Scientist: The target is an IraD/Gp25-like domain-containing protein, with this sequence: MNRQTGERLESEIEHIKQSISDILLTPKGSRIMRRDYGSHLLKLIDRPLSAGLALQISAACVMALKQWEPRIEVKAFKVSIQRLAHAHQVTGSLEAIVKKSQTKLTLSNLNLSYE

The starting nanobody, numbered sequentially along its chain, is: QVQLVESVGGLVQPGDSLRLSCAASGPTAIILLMAWFRQVPGKEREFVSHILGDGSTDYADSVEGRFTISRDSAKRTVYLQMNTLAPEDTAAYYCAALYFSYSSRRRLLLGDSWGQGTLVTVSS

Computed backbone of the complex, before any changes:
Amino acid sequence: MNRQTGERLESEIEHIKQSISDILLTPKGSRIMRRDYGSHLLKLIDRPLSAGLALQISAACVMALKQWEPRIEVKAFKVSIQRLAHAHQVTGSLEAIVKKSQTKLTLSNLNLSYE
Amino acid sequence: QVQLVESVGGLVQPGDSLRLSCAASGPTAIILLMAWFRQVPGKEREFVSHILGDGSTDYADSVEGRFTISRDSAKRTVYLQMNTLAPEDTAAYYCAALYFSYSSRRRLLLGDSWGQGTLVTVSS
């Protein structure tokens, strides 16, 4: 009984993780032509971006999760923007509670970059 | 998809000022930043300025102190005030936006859009 309940919880958590990824991450190969690496706006900005952009991205992600993933309560979402040689990398981390089980759910290194 | 339309540029004399505008239109989107770039034929497109949704700004070293980016959020329009223009400022100027859009499949999509460009010529 407890093992079967634990397996259902783990399956629900994995389904929720997949849903979060589907909501927040762009599918690989969504662009047809990728040979021009200089066409992305973030690649052309050669200065560090401010914390204000990270806050705006975080707010948009939280709003999307609240709208499309009702099985969780979002506790925190933090965005980091790291400058690389010719682009910015945008990553997110999530702290949430699965409402049904009251289980903590933590995801890190969500790649939100447009690559 | 967000569409960007720049104002008409112009031909001016060294020392003159010119103001460009760029209006964003299209379906509902969360605009994260708007920016100006410029390109001299035969050279790489270069960053000029950006403004974030919270109003904070940044500038390329070559234009800081002479150019000012601002916005009218009621119209989703960004401006570039270009003062003390020099022949080196002659270029095609492009507006760009970074934004989130929504798909019908409940997917938050990060995208960018570019205007067609507008020519600014500063005579020597």
């Amino acid at each position: 009984m407890n093992r079967q309940t634990g397996e259902r919880l783990e399956s629900e958590i994995e389904h929720i993780k997949q849903s979060i990824s589907d909501i927040l991450l762009t599918p690989k190969g969504s662009r047809i032509m990728r040979r021009d690496y200089g066409s992305h706006l973030l690649k052309l900005i050669d200065r560090p971006l401010s914390a204000g952009l990270a806050l705006q991205i975080s707010a948009a992600c939280v709003m999307a999760l609240k709208q499309w993933e009702p099985r969780i309560e979002v506790k925190a979402f933090k965005v980091s923007i790291q400058r690389l040689a010719h682009a910015h990398q945008v990553t997110g981390s999530l702290e949430a509670i699965v409402k049904k089980s009251q289980t903590k759910l933590t995801l890190s290194n969500l790649n939100l970059s447009y690559e | 998809q967000v569409q960007l339309v720049e104002s008409v540029g112009g031909l001016v004399q060294p020392g003159d000022s010119l103001r460009l505008s760029c209006a964003a239109s299209g379906p509902t989107a969360i605009i994260l930043l708007m920016a100006w770039f410029r390109q001299v034929p035969g050279k790489e497109r270069e960053f000029v300025s950006h403004i974030l949704g919270d109003g904070s700004t940044d500038y390329a070293d070559s234009v800081e102190g002479r150019f000012t980016i601002s916005r009218d959020s009621a119209k989703r329009t960004v401006y570039l005030q270009m003062n003390t223009l020099a022949p080196e400022d002659t270029a095609a100027y492009y507006c760009a936006a970074l934004y989130f859009s929504y798909s019908s499949r409940r997917r938050l999509l990060l995208g960018d859009s570019w205007g067609q460009g507008t020519l600014v010529t500063v005579s020597s």

All structures and outcomes here are computed predictions, not measurements.

What does Leu108Asp, in the binder's CDR3, do?

Colleague: It scores far below the starting design, our reference. Leu108 lies against the target's Ala60, Cys61 and Ala64, and its backbone hydrogen-bonds to that of target Ile23. With aspartate, no reliable bound arrangement emerges, probably because burying a charge on this nonpolar helix face is costly.

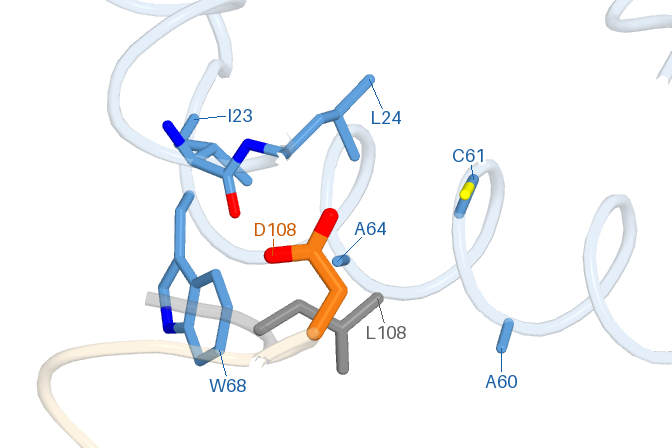
Leu108Asp overlaid on the reference pose near target Ile23, Ala60, Cys61 and Ala64, with the old side chain gray, the new one orange and target residues blue. Here and below, any dashes link polar atoms that lie close in one sampled model; the text counts only contacts that most of the models share.

Scientist: How about Tyr59Glu in CDR2 with Leu98Tyr in CDR3?

Colleague: Predicted binding is much weaker. In the reference, Tyr59 makes a backbone hydrogen bond to target Arg47, and Leu98 rests on target Leu42. The candidate can't be placed with confidence. Tyrosine may crowd the leucine site, but the two mutations can't be separated.

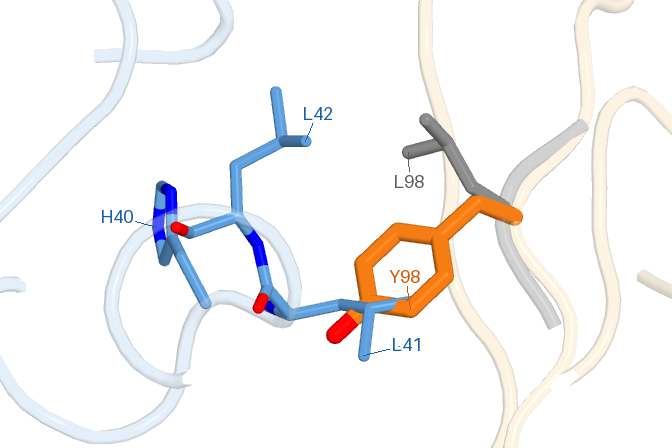
Leu98Tyr overlaid on the reference pose beside target His40, Leu41 and Leu42.

Scientist: And Leu98Met with Phe100Ser, both in CDR3?

Colleague: That pair is predicted to destabilize the complex severely. Leu98 meets target Leu42, while Phe100 covers target Ile57 and Ala60. The new pose is uncertain. A small polar serine would leave that hydrophobic surface uncovered, though methionine could share the blame.

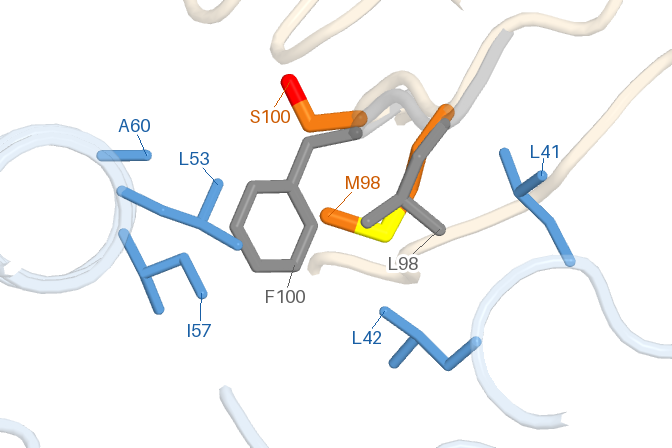
Leu98Met and Phe100Ser overlaid on the reference pose near target Leu42, Ile57 and Ala60.

Scientist: What happens with Asp112Asn in CDR3?

Colleague: It scores below the reference. Asp112 leans on target Leu41 and hydrogen-bonds to its backbone. Asparagine keeps the contact, but bonds to the backbone of target Tyr37 instead. A carboxylate is a strong acceptor for backbone NH groups, which may make the original bond the better one.

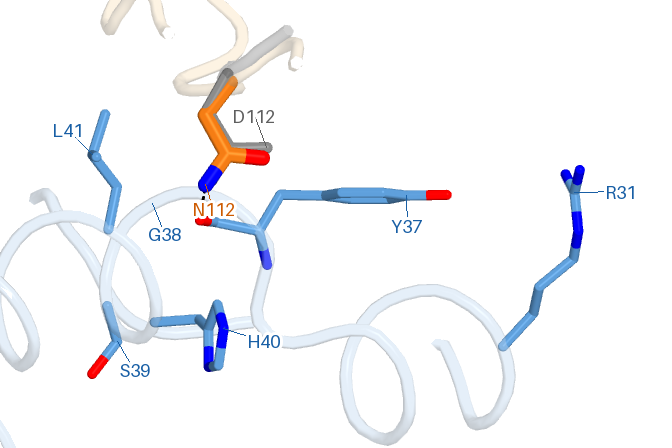
Asp112Asn with target Tyr37, His40 and Leu41.

Scientist: What about Leu52Ile and Asp54Asn, in CDR2?

Colleague: Predicted binding is stronger, so this candidate becomes the reference. Leu52 touches target Gly52, and isoleucine reaches target Leu53 as well. Binder residue 54 only grazes target Gly52 and Gln56, before and after. The added hydrophobic contact is a plausible cause, but removing the charge could matter too.

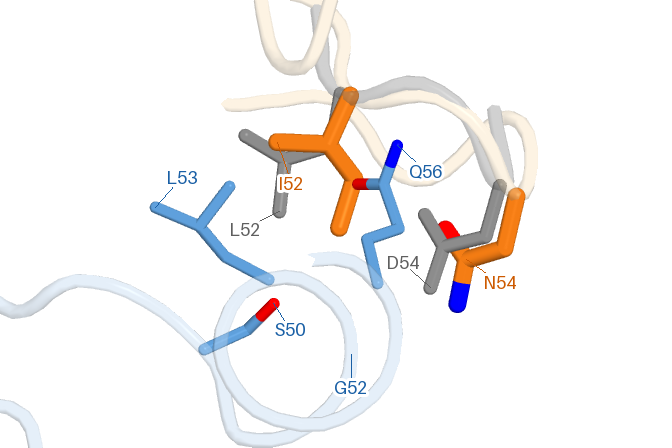
Leu52Ile and Asp54Asn with target Gly52, Leu53 and Gln56.

Scientist: How does Leu32Trp in CDR1 fare?

Colleague: It scores far below the new reference. Leu32 sits against target Gln56 and Ile57, with a backbone hydrogen bond to Gln56. Tryptophan leaves the binding mode unresolved, suggesting that this spot on the helix needs something close to leucine's size and shape.

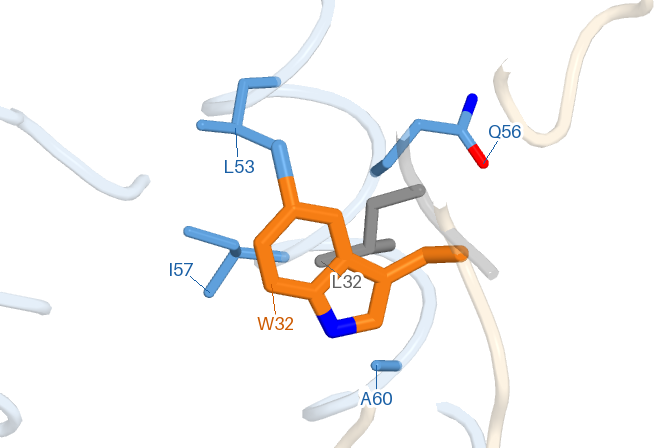
Leu32Trp with target Leu53, Gln56, Ile57 and Ala60.

Scientist: And Ala96Asp in CDR3?

Colleague: Predicted binding is far weaker. Ala96 nestles against target Leu41, and the aspartate candidate finds no dependable pose. A larger, charged group probably fits poorly against that leucine, where it would give up water without gaining a partner.

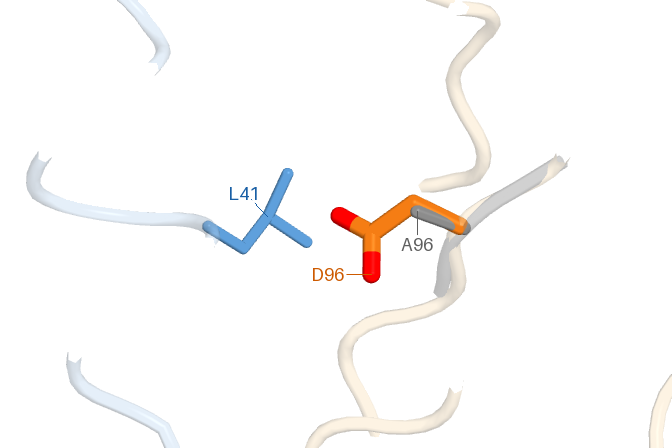
Ala96Asp overlaid on the reference pose beside target Leu41.

Scientist: What do Leu33Val in CDR1 and Asp58Gln in CDR2 do together?

Colleague: They are predicted to destabilize the complex. Leu33 contacts target Ile45, whereas the shorter valine contacts target Leu53. Gln58 stays against target Arg47 but, being neutral, loses the salt bridge Asp58 makes with it. Either change could be responsible.

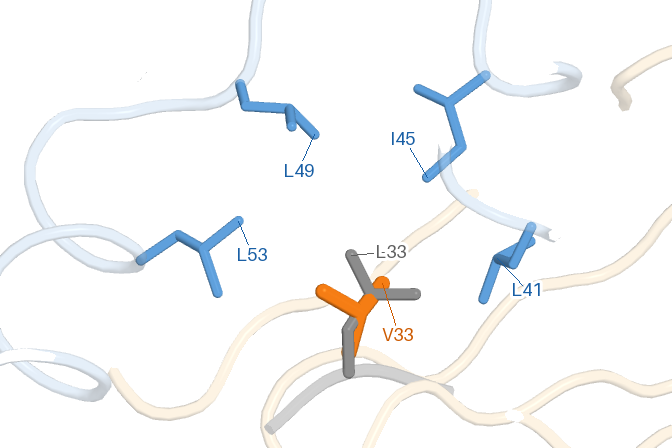
Leu33Val with target Leu41, Ile45, Leu49 and Leu53.

Scientist: What about Tyr102Arg in CDR3?

Colleague: This candidate scores above the reference and replaces it, with Ile52 and Asn54 carried along. Tyr102 lies against target Trp68, while arginine has no lasting contact with the target, so the contacts don't explain the gain. The binder's Arg106 still meets Trp68, which may make the tyrosine dispensable.

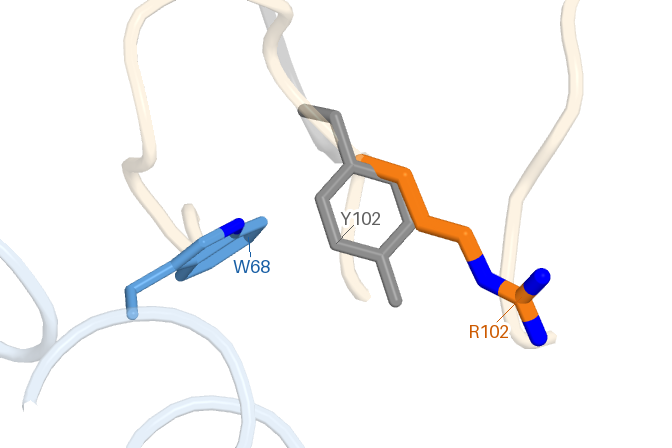
Tyr102Arg with target Trp68.

Scientist: And Asp58Gln by itself?

Colleague: Predicted binding is weaker. Asp58 rests against target Arg47 and forms a salt bridge with it, but glutamine only brushes Arg47 and Pro48. This isolates a cost at position 58, most likely from the lost charge pair. It doesn't tell us what Leu33Val does alone.

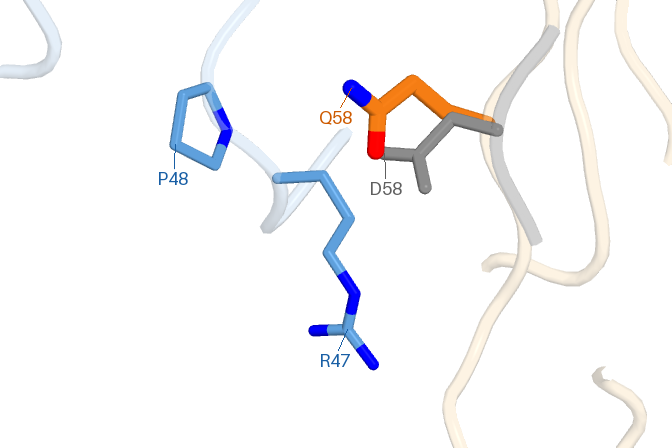
Asp58Gln with target Arg47 and Pro48.

Scientist: What comes of Leu98Ala?

Colleague: It scores far below the reference. Alanine gives up leucine's contact with target Leu42 and just skims target Ser39 and Leu41. Other binder residues shift: Leu33 gains target Leu41, Phe47 gains Ile45, Leu110 trades Ser113 for Ser39, and Asp112 loses His40. Apparently none of that makes up for the missing hydrophobic bulk.

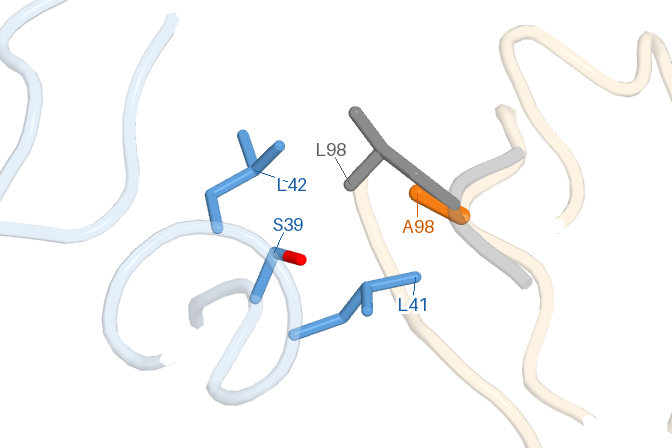
Leu98Ala with target Ser39, Leu41 and Leu42.

Scientist: How about Leu32Lys with Tyr59Arg?

Colleague: The pair is predicted to destabilize the complex greatly. Leu32 normally contacts target Gln56, and Tyr59's backbone bonds to target Arg47, but this candidate has no trustworthy pose. Lysine brings charge to a largely nonpolar site, and arginine may repel Arg47. Their shares can't be told apart.

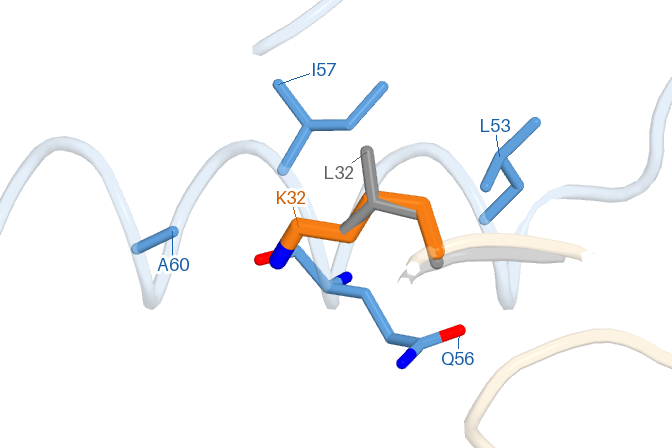
Leu32Lys overlaid on the reference pose near target Leu53, Gln56 and Ile57.

Scientist: And Leu110Tyr in CDR3?

Colleague: It scores below the reference. Leu110 touches target Ser113, whereas tyrosine lies against target Gly38 and Leu42. The binder's Phe47 picks up target Ile45, but Asp112 loses target His40. The ring may be unsettling the neighboring part of the loop.

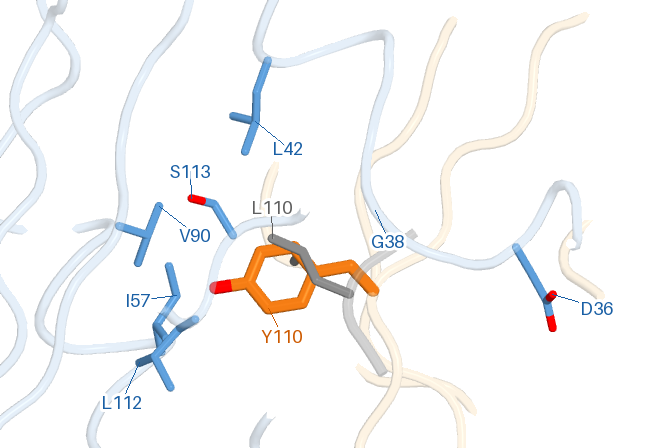
Leu110Tyr with target Gly38, Leu42 and Ser113.

Scientist: What about Ala97Asp and Leu109Asn, also in CDR3?

Colleague: Predicted binding is weaker. Binder residue 97 has only glancing contact with target Leu41 either way. Leu109 has no persistent partner, and asparagine merely grazes target Thr26, while the binder's Phe47 again gains target Ile45. These contacts don't account for the decline; an effect on loop shape is possible.

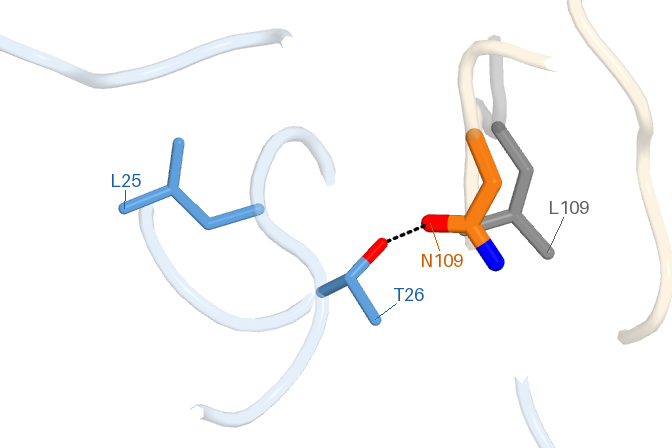
Leu109Asn with target Leu25 and Thr26.

Scientist: What does Asp58Arg do?

Colleague: It is predicted to destabilize the complex. The salt bridge and close contact with target Arg47 both go, leaving arginine a faint touch on target Pro48. The binder's framework Trp114 gains contact with target Ser39 and a hydrogen bond to its backbone, evidently without compensating. Like glutamine, arginine points to the value of a negative charge here.

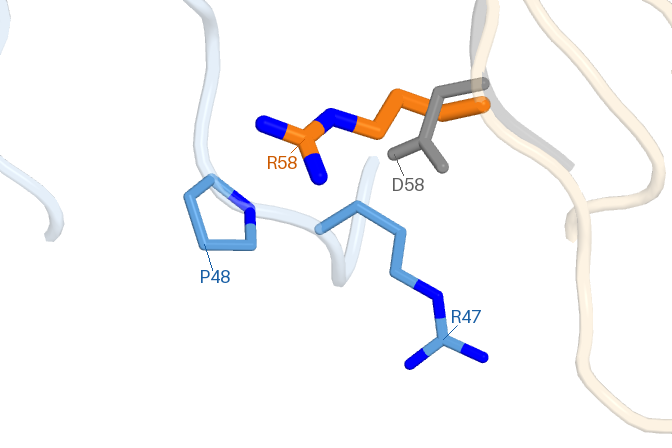
Asp58Arg with target Arg47 and Pro48.

Scientist: And Leu32Ser?

Colleague: That scores far below the reference. Leucine lies along target Gln56, and with serine the prediction settles on no convincing arrangement. Since a small polar residue and the bulky tryptophan both fare badly, the site seems to want a medium-sized hydrophobic side chain. The lysine candidate is consistent with that.

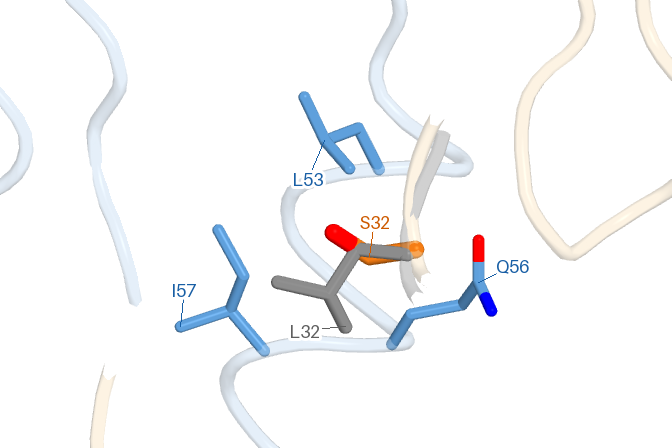
Leu32Ser overlaid on the reference pose near target Leu53, Gln56 and Ile57.

Scientist: How do Leu33Trp and Ala97Met fare?

Colleague: Predicted binding is much weaker. Tryptophan keeps Leu33's contact with target Ile45 and adds Leu41 and Leu49, while Met97, like alanine, hardly meets Leu41. The binder's Leu110 gains target Val90, but its framework Asp61 loses a salt bridge to target Arg47. The extra bulk from either mutation may shift the binder, so broader contact need not mean a better fit.

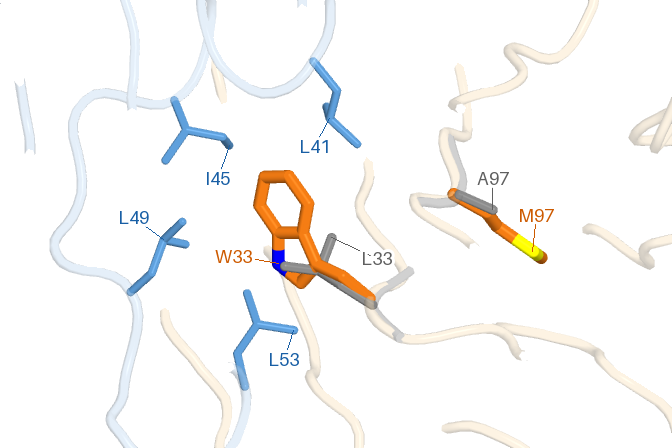
Leu33Trp and Ala97Met with target Leu41, Ile45, Leu49 and Leu53.

Scientist: What about Phe100Arg with Asp112Ser?

Colleague: The candidate scores far below the reference. Phe100 covers target Ile57 and Ala60, and Asp112 meets target His40 and Leu41, hydrogen-bonding to the Leu41 backbone. No pose can be assigned reliably after the change. Arginine puts charge on a hydrophobic patch and serine removes the carboxylate, so both could contribute.

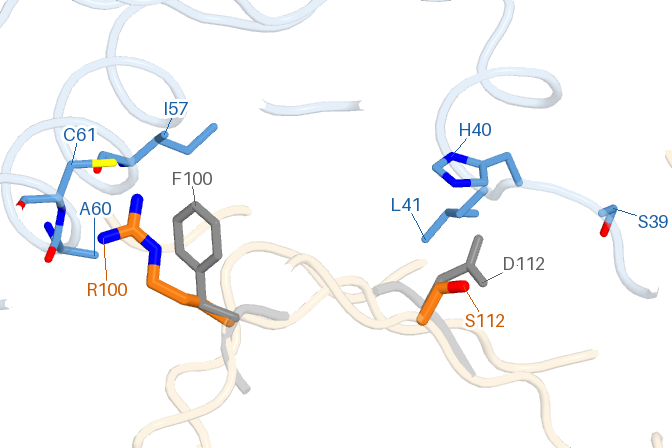
Phe100Arg and Asp112Ser overlaid on the reference pose near target His40, Leu41, Ile57 and Ala60.

Scientist: Which design comes out best overall?

Colleague: The one carrying Leu52Ile, Asp54Asn and Tyr102Arg. It scores far above the starting design, and its interface is predicted with confidence. Its sequence is: QVQLVESVGGLVQPGDSLRLSCAASGPTAIILLMAWFRQVPGKEREFVSHIIGNGSTDYADSVEGRFTISRDSAKRTVYLQMNTLAPEDTAAYYCAALYFSRSSRRRLLLGDSWGQGTLVTVSS

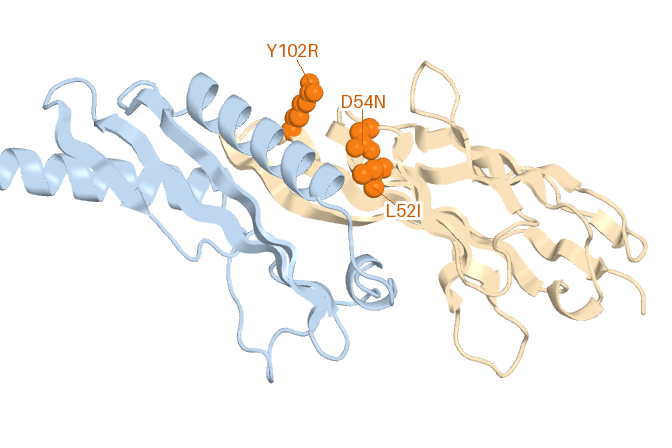
The final complex, with the target pale blue, the binder pale orange and side chains that differ from the start as orange spheres.

Scientist: So what does this target want from a binder?

Colleague: The predictions favor well-fitted hydrophobic side chains on two patches. Along the target helix from Gly52 to Ala64, they favor leucine at binder positions 32 and 108. Phe100 and Ile52 cover the same helix, though the evidence for those comes only from paired mutations. Around target Leu41, Leu42, Leu44 and Ile45, they favor a small nonpolar residue at binder position 96 and leucine at 98, alongside Leu33 and the framework's Phe37 and Trp114. Leucine is also preferred to tyrosine at 110.

For polar contacts, the predictions favor aspartate at binder position 58, joining Asp61 in pairing with target Arg47, and aspartate at 112 for the target's Leu41 backbone. The best design also has hydrogen bonds from binder Arg107 to the backbone of target Asp22 and Leu25, and Arg106 against target Trp68, though neither arginine is varied. Binder position 102 does better as arginine than as tyrosine, without needing a steady contact.

What the predictions disfavor is putting charge on the hydrophobic patches, shrinking the leucines at 32 or 98, adding bulky rings at 32 or 110, and giving up the negative charge facing target Arg47.